The target was a bacterial ABM domain-containing protein. Its site combined a largely hydrophobic helical surface, an adjoining loop and several charged residues on nearby strands and loops.

Target sequence: MAIKVIVELKAEPGRRDELAKVLHELLDDLGPVLQQRGSLGSTVYEVVDDPDTLVEIADWESAAARDAVMSDPAAAEAMARVFELLAGPFRATVVQEA

The binder was an antibody Fv with the starting sequence: VH: QVQLQESGPGLVKPSETLSLTCTVSGFDIKEHNLHWVRQAPGKGLEWLGVIDYNGDPDYNTPFTSRLTISVDTSKNQFSLKLSSVTAADTAVYYCAREERHQALHWGQGTLVTVSS VL: EIVLTQSPDFQSVTPKEKVTITCRASQSVFAYLHWYQQKPDQSPKLLIKHADHLESGIPSRFSGSGSGTDFTLTINSLEAEDAATYYCQQDVIYPLTFGQGTKLEIK

Here is the predicted structure of the unmutated complex.
């Protein structure tokens, strides 16, 4: 069953623009591979009233497909640049059509 | 010297609200994520929730309807309120801090007993 | 939610032995896995952060390794004072979660 994942990422103060650039580069570089592994695409948004926060809304063919990608050791290397810019754990909400 | 100290009543009656305060010193509370964790006697560690450096809370799922974490930056304090307690809420309660995506550093803990 | 499973739950060990405790995550936690030591009637104490960074003041007989889903805490030559319960913890994603704990006792 297809899902959407709403991910809230809090950047270190003053570094949201840098985090956004890193996320866009990562999504561009990995897009084809992620698509082959069940990603249906994602979009990154700025939170208008919170200068530290980005929201990514990602579409996946299934929760299992996302879990497999997130469990791959290669994900740790790809995400290293992102984690260097985060001010804490991210928040993720998995949703499906009501 | 960084310190966290829990305070509050050690005994709470069933159905009442458990209320604890963590007083911190040696760091600016605005630069840290602030957590509450508890441990029932003889049991493991259970994360209750956080209030982040922006004041945004996140609560562990079983507690979302009963738990409130708040911060008073002017007093360098943050607090926990857990409503409608039962004997299952008897535990040592720890406050903890993390310097934005670092590991937890813990207070000394305070035992709260829920009993008639 | 990321489930952390430690092994073993309990181990009785002889001083000077090498002890290995494992923590397995249900999803990748990258390197965001921490180890704590808790002695009876004390609060948890940070031993190792980010999988393999020894906290200041912790004896060098403690070390950590791993990334992704499989992590190990090693005590290279066990001392009597190391009798305690050990917990792993992840902080990649909320809610934060802990392993169920590993209790070490001295024979």
């Amino acid at each position: 069953m297809a899902i959407k994942v709403i991910v809230e990422l809090k950047a270190e103060p003053g570094r949201r623009d840098e985090l956004a650039k890193v996320l866009h580069e990562l999504l561009d570089d990995l897009g084809p591979v992620l698509q082959q592994r069940g990603s249906l695409g994602s979009t990154v948004y700025e939170v208008v009233d919170d200068p530290d926060t980005l929201v990514e809304i990602a579409d996946w063919e299934s929760a299992a497909a996302r879990d497999a990608v997130m469990s791959d050791p290669a994900a740790a290397e790809a995400m290293a640049r992102v984690f260097e810019l985060l001010a804490g754990p991210f928040r993720a909400t998995v949703v499906q059509e009501a | 010297q960084v310190q966290l100290q829990e305070s509050g009543p050690g005994l709470v009656k069933p159905s009442e609200t458990l209320s604890l305060t963590c007083t911190v010193s040696g760091f600016d509370i605005k630069e840290h994520n602030l957590h509450w964790v508890r441990q029932a006697p003889g049991k493991g560690l259970e994360w209750l929730g956080v209030i982040d450096y922006n004041g945004d809370p996140d609560y562990n799922t079983p507690f979302t309807s009963r738990l409130t974490i708040s911060v008073d930056t002017s007093k360098n304090q943050f607090s926990l309120k857990l409503s409608s307690v039962t004997a299952a809420d008897t535990a040592v309660y720890y406050c903890a801090r993390e310097e934005r995506h670092q590991a937890l550093h813990w207070g000394q803990g305070t035992l709260v007993t829920v009993s008639s | 939610e990321i489930v952390l499973t430690q092994s073993p739950d309990f181990q009785s060990v002889t001083p000077k032995e090498k002890v290995t405790i494992t923590c397995r995550a249900s999803q990748s936690v990258f390197a965001y896995l921490h180890w704590y030591q808790q002695k009876p009637d004390q609060s948890p104490k940070l031993l190792i952060k980010h999988a393999d960074h020894l906290e200041s003041g912790i004896p060098s007989r403690f070390s950590g390794s791993g990334s992704g889903t499989d992590f190990t805490l090693t005590i290279n030559s066990l001392e009597a004072e190391d009798a305690a319960t050990y917990y792993c913890q992840q902080d990649v994603i909320y809610p934060l979660t802990f392993g169920q704990g590993t209790k070490l006792e001295i024979k």

All complexes were modelled, and the outcomes drawn from them were predictions, not measurements. Numbering ran sequentially along each chain. Binder residues are labelled heavy or light, and the rest belong to the target. Each trial was compared with the parent sequence, the best design up to that point, which changed only when a trial improved on it.

In trial 1, light Phe30Met lowered predicted affinity. The CDR-L1 phenylalanine had rested against target Met70, Ala75, Ala76, Met79 and Phe83, whereas methionine no longer reached Met70 or Ala75 in this model. A rigid ring may have suited this helical surface better than a flexible chain.

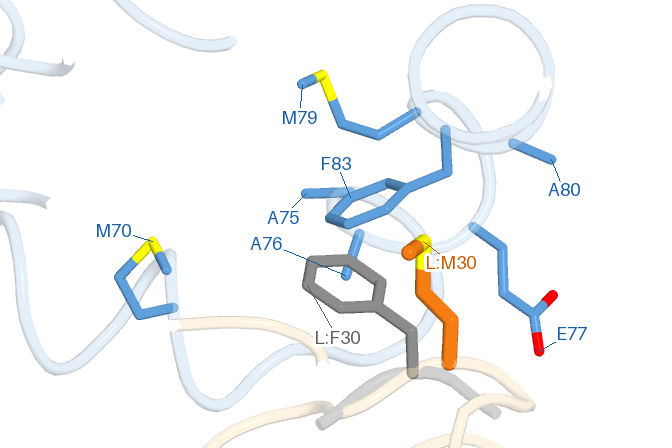
Light Phe30Met, with the old side chain in gray, the new one in orange and target residues, including Met70, Met79 and Phe83, in blue. Throughout, dashed lines are the polar contacts of just the one model drawn; the text counts only contacts that most of the models share.

Light Val92Glu, in trial 2, was predicted to impair binding. This CDR-L3 position kept its backbone hydrogen bond and packing with target Phe90 but lost contact with Phe83. A carboxylate was probably a poor neighbour for these nonpolar rings.

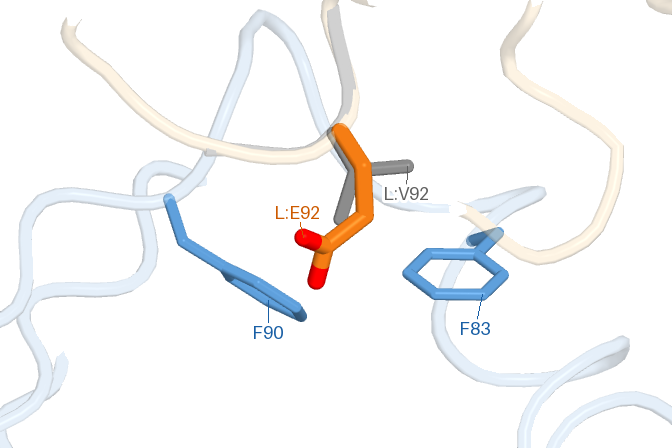
Light Val92Glu beside target Phe83 and Phe90.

Trial 3 introduced heavy Tyr53Leu, which was predicted to be neutral and was not kept. Leucine preserved the packing of this CDR-H2 position against target Pro13 and Ala87, while giving up hydrogen bonds to target Asp52 and the Ala11 backbone. The nonpolar contact therefore seemed to matter more than the hydroxyl.

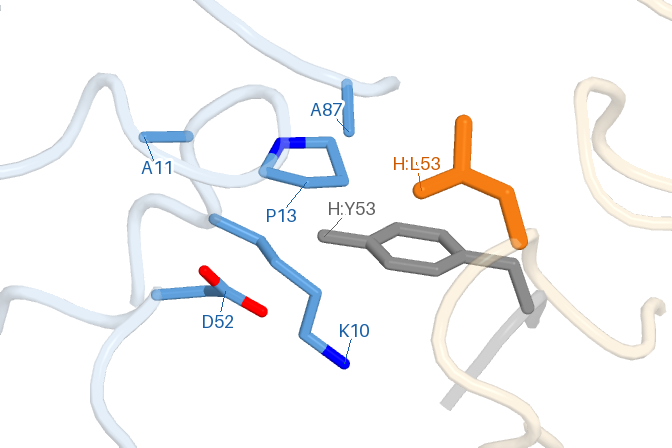
Heavy Tyr53Leu with target Ala11, Pro13, Asp52 and Ala87.

With heavy Arg100Tyr in trial 4, predicted affinity was essentially unchanged, and the parent sequence stood. The CDR-H3 arginine had formed a salt bridge with target Glu12 and touched Ala87, while tyrosine lay against Glu12, Pro13 and Ala87. Broader packing may have offset the lost charge pair.

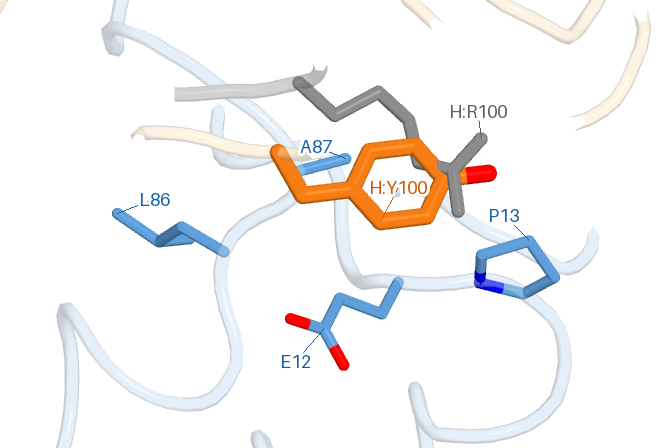
Heavy Arg100Tyr near target Glu12, Pro13 and Ala87.

In trial 5, light Ser28Asn left predicted binding about the same and was set aside. This CDR-L1 position exchanged contact with target Ser71 for a hydrogen bond to the Met70 backbone, apparently an even trade.

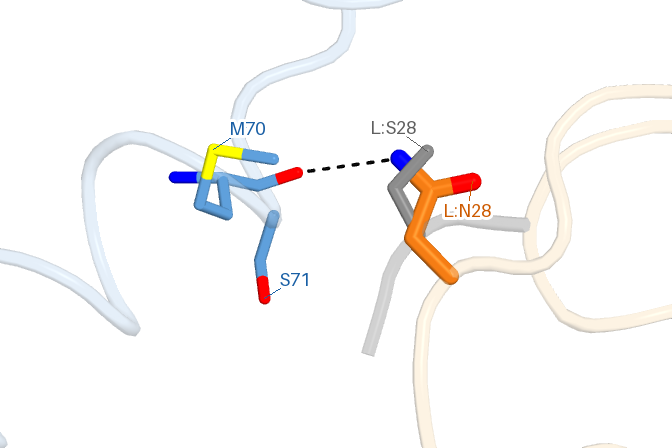
Light Ser28Asn next to target Met70 and Ser71.

Trial 6 combined light Phe30Met with light Tyr32Ile, and predicted binding was weaker. Methionine gained target Ala80 but lost Met70, Ala75 and Ala76. Isoleucine, also in CDR-L1, touched Phe83 as tyrosine had, although light Val92 lost its own contact with that ring. Since the methionine had been unfavorable alone, the effect of the isoleucine remained unclear.

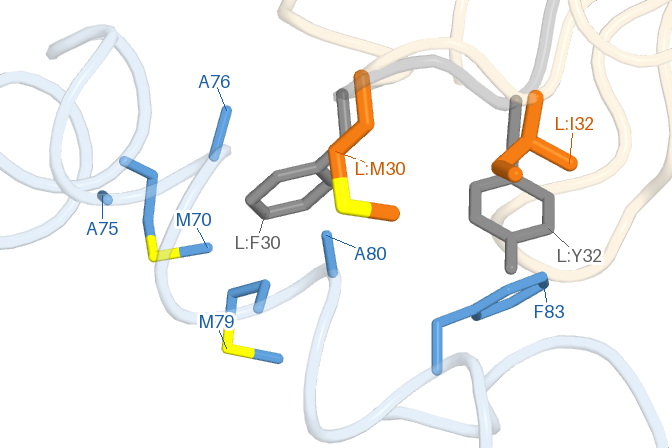
Light Phe30Met and Tyr32Ile with target Met70, Met79, Ala80 and Phe83.

Light Asp91Asn, in trial 7, was predicted to be beneficial and entered the parent sequence. Both side chains at this CDR-L3 position only grazed target Pro89, so the contacts did not explain the gain. One possibility was that a neutral amide cost less than a carboxylate to shield from water.

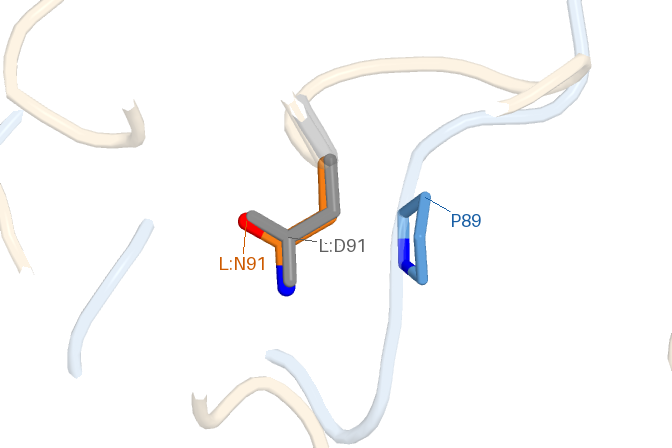
Light Asp91Asn near target Pro89.

In trial 8, heavy Asn33Leu was predicted to be deleterious. The CDR-H1 asparagine had hydrogen-bonded to the backbone of target Ala87, whereas leucine made only marginal contact with Ala87, Gly88 and Pro89. Among other shifts, heavy Tyr53 lost its contact with Lys10 and its hydrogen bond to target Asp52. The loop backbone appeared to favor a polar partner here.

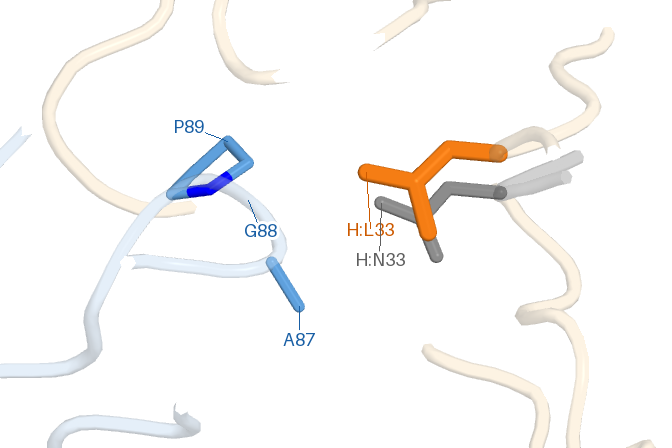
Heavy Asn33Leu beside target Ala87, Gly88 and Pro89.

Trial 9 introduced light Ile93Gln, which gave higher predicted affinity and was carried forward. The CDR-L3 isoleucine had touched target Phe90 and Ala92, and glutamine retained only Phe90. No new contact accounted for the result, although a polar side chain might have been better solvated if the position was partly exposed.

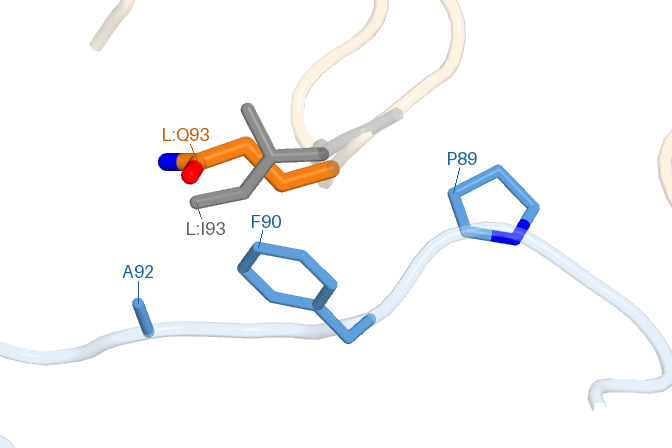
Light Ile93Gln with target Pro89, Phe90 and Ala92.

The light Tyr94Trp variant of trial 10 was expected to be a weaker binder. Tryptophan kept the contact with target Pro89 and the backbone hydrogen bond with Phe90, and it added packing against Arg91 and a hydrogen bond to the Pro89 backbone. However, light Leu96 lost contact with Pro89, suggesting that the larger ring made its gains at the expense of the surrounding CDR-L3 fit.

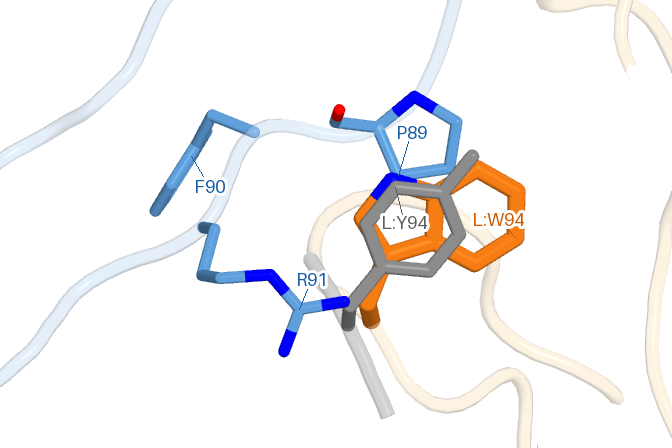
Light Tyr94Trp alongside target Pro89, Phe90 and Arg91.

In trial 11, heavy Tyr53Asp weakened predicted binding. Tyrosine had packed against target Lys10, Pro13 and Ala87 and hydrogen-bonded to target Asp52 and the Ala11 backbone, but aspartate held no lasting contact. As leucine had been tolerated, the likely cause was lost nonpolar bulk, perhaps compounded by a negative charge near target Asp52.

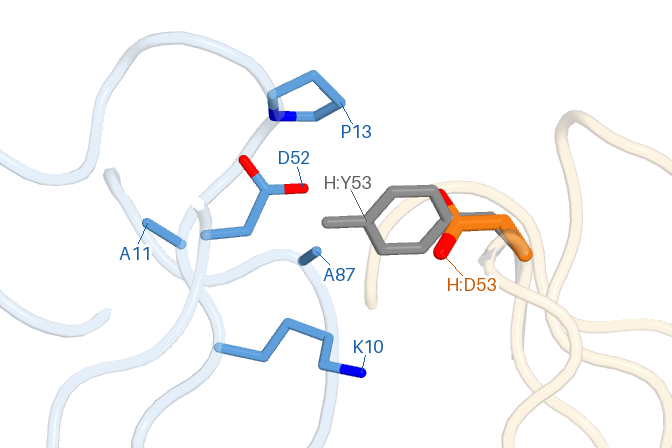
Heavy Tyr53Asp with target Lys10, Pro13, Asp52 and Ala87.

Heavy Glu98Val, in trial 12, was predicted to be neutral and was not adopted. The CDR-H3 glutamate had only skimmed target Ala87, Gly88 and Pro89, and valine made no persistent contact. Although heavy His101 also lost its packing against Pro89, the mutated position seemed to contribute little directly.

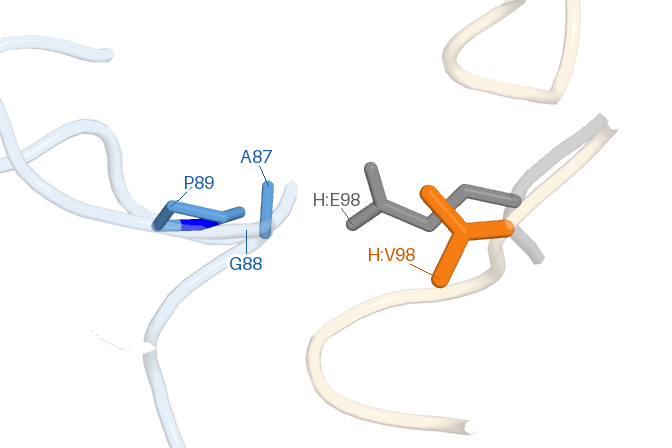
Heavy Glu98Val near target Ala87, Gly88 and Pro89.

Trial 13 paired heavy His101Asn with light Tyr94Val, and predicted affinity was much lower. In CDR-H3, histidine had covered target Leu86, Gly88 and Pro89, whereas asparagine kept only Gly88 and added a hydrogen bond to the Phe83 backbone. Valine preserved the Pro89 contact and the Phe90 backbone bond and also touched Arg91. Elsewhere, light Ser28 and light Phe30 both lost contact with Met70. Reduced coverage of the target loop was a plausible cause, but the two mutations could not be separated.

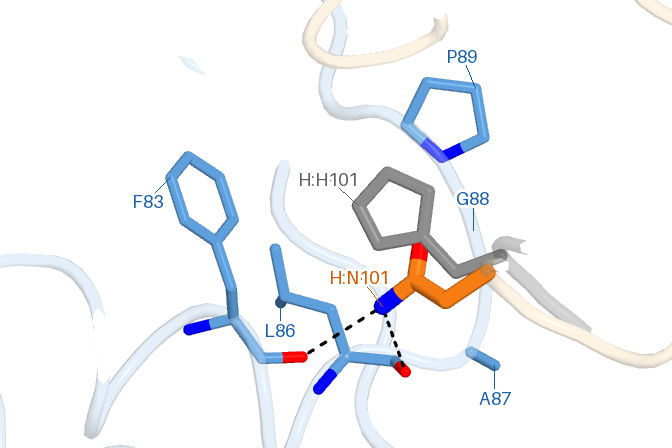
Heavy His101Asn with target Phe83, Leu86, Gly88 and Pro89.

Trial 14 paired heavy Asn54Ser with light Val92Leu, which together were predicted to improve binding and joined the parent sequence. In CDR-H2, serine hydrogen-bonded to target Lys10, where asparagine had bonded to target Asp52. Leucine kept valine's contacts with Phe83 and Phe90, including the backbone hydrogen bond, while light Ser28 lost its bond to Met70. The new polar partner, fuller hydrophobic packing or both may have helped, as neither mutation was tested alone.

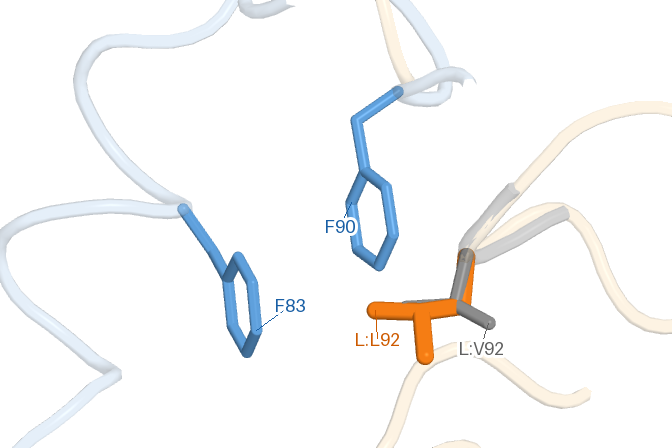
Light Val92Leu beside target Phe83 and Phe90.

In trial 15, heavy Arg100Lys with light Phe30Met was predicted to be deleterious. Lysine lost arginine's salt bridge to target Glu12 and its packing against Pro13 and Ala87, leaving only glancing contacts. Methionine this time reached every residue that phenylalanine had, plus Ala75, so any penalty from it presumably reflected shape or flexibility more than reach. Either mutation could have contributed.

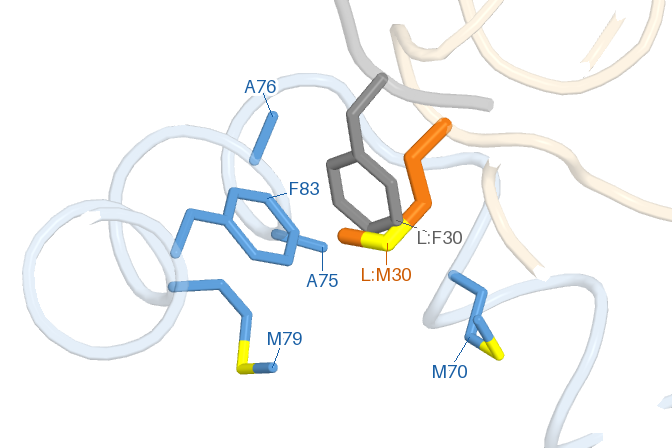
Light Phe30Met with target Met70, Ala75, Ala76, Met79 and Phe83.

Heavy His101Gln, in trial 16, gave lower predicted affinity. Glutamine stayed against target Gly88 but lost Leu86 and Pro89, and light Ser28 no longer touched Ser71. The similar loss of loop contacts with asparagine suggested that the flat imidazole ring fitted this surface better than an amide.

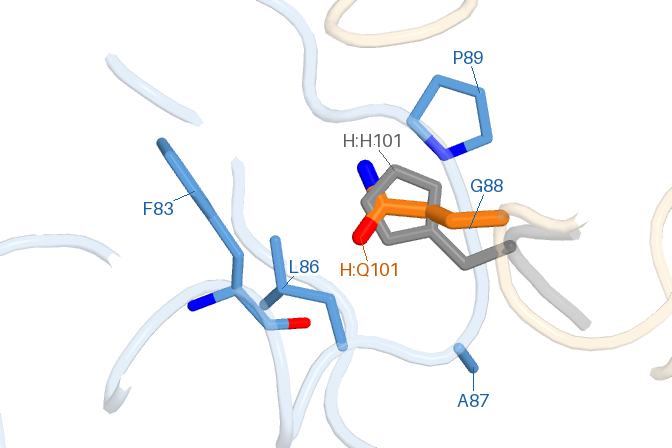
Heavy His101Gln near target Leu86, Gly88 and Pro89.

In trial 17, light Tyr32His made little difference to predicted binding and was not retained. Histidine met target Phe83 just as tyrosine had, so a smaller aromatic ring appeared sufficient.

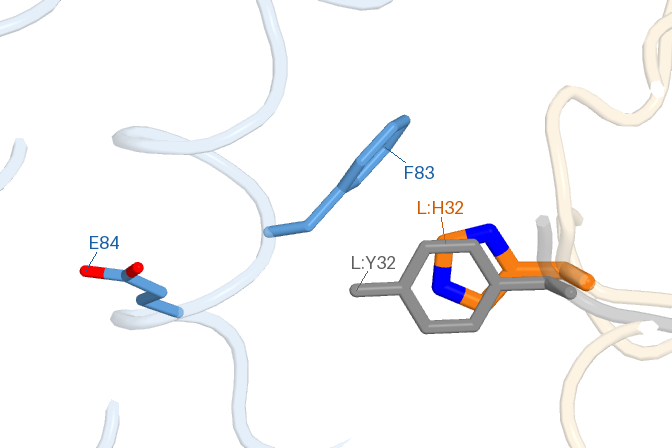
Light Tyr32His next to target Phe83 and Glu84.

The best design overall came from trial 14 and carried heavy Asn54Ser with light Asp91Asn, Val92Leu and Ile93Gln. It was expected to be a much stronger binder than the starting design, and its interface was modelled with confidence.

Final sequence: VH: QVQLQESGPGLVKPSETLSLTCTVSGFDIKEHNLHWVRQAPGKGLEWLGVIDYSGDPDYNTPFTSRLTISVDTSKNQFSLKLSSVTAADTAVYYCAREERHQALHWGQGTLVTVSS VL: EIVLTQSPDFQSVTPKEKVTITCRASQSVFAYLHWYQQKPDQSPKLLIKHADHLESGIPSRFSGSGSGTDFTLTINSLEAEDAATYYCQQNLQYPLTFGQGTKLEIK

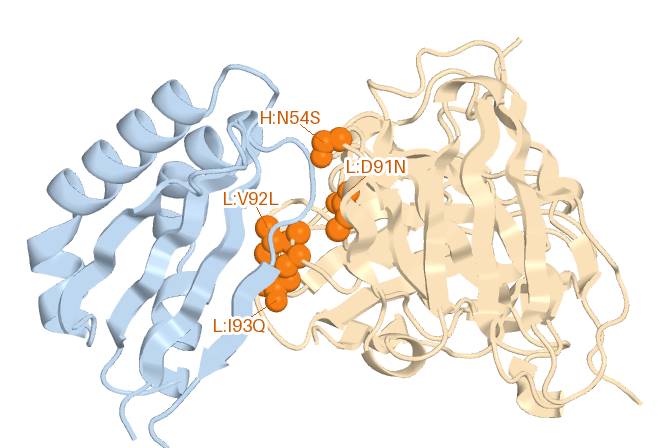
The whole final complex, with the target in pale blue, the binder in pale orange and side chains that differ from the start as orange spheres.

Taken together, the predictions favored nonpolar cover for the target's helical surface and its Phe83 and Phe90 rings. This came from phenylalanine at light 30, an aromatic ring at light 32 and an aliphatic side chain at light 92. Along the loop from Leu86 to Phe90, they favored histidine at heavy 101, a hydrogen-bonding asparagine at heavy 33 and tyrosine at light 94, with the backbones of light 92 and 94 bonded to Phe90. Neutral amides were preferred at light 91 and 93, although they added no contacts.

Near target Pro13 and Ala87, the predictions favored nonpolar bulk at heavy 53 and accepted either arginine or tyrosine at heavy 100. Target Lys10 was met by heavy Ser54, Asp52 and Asp56, and target Arg91 by heavy Asp58, although these aspartates were never varied. The substitutions to avoid, on these predictions, were acidic residues at light 92 or heavy 53, methionine at light 30, leucine at heavy 33, tryptophan at light 94 and an amide in place of the ring at heavy 101.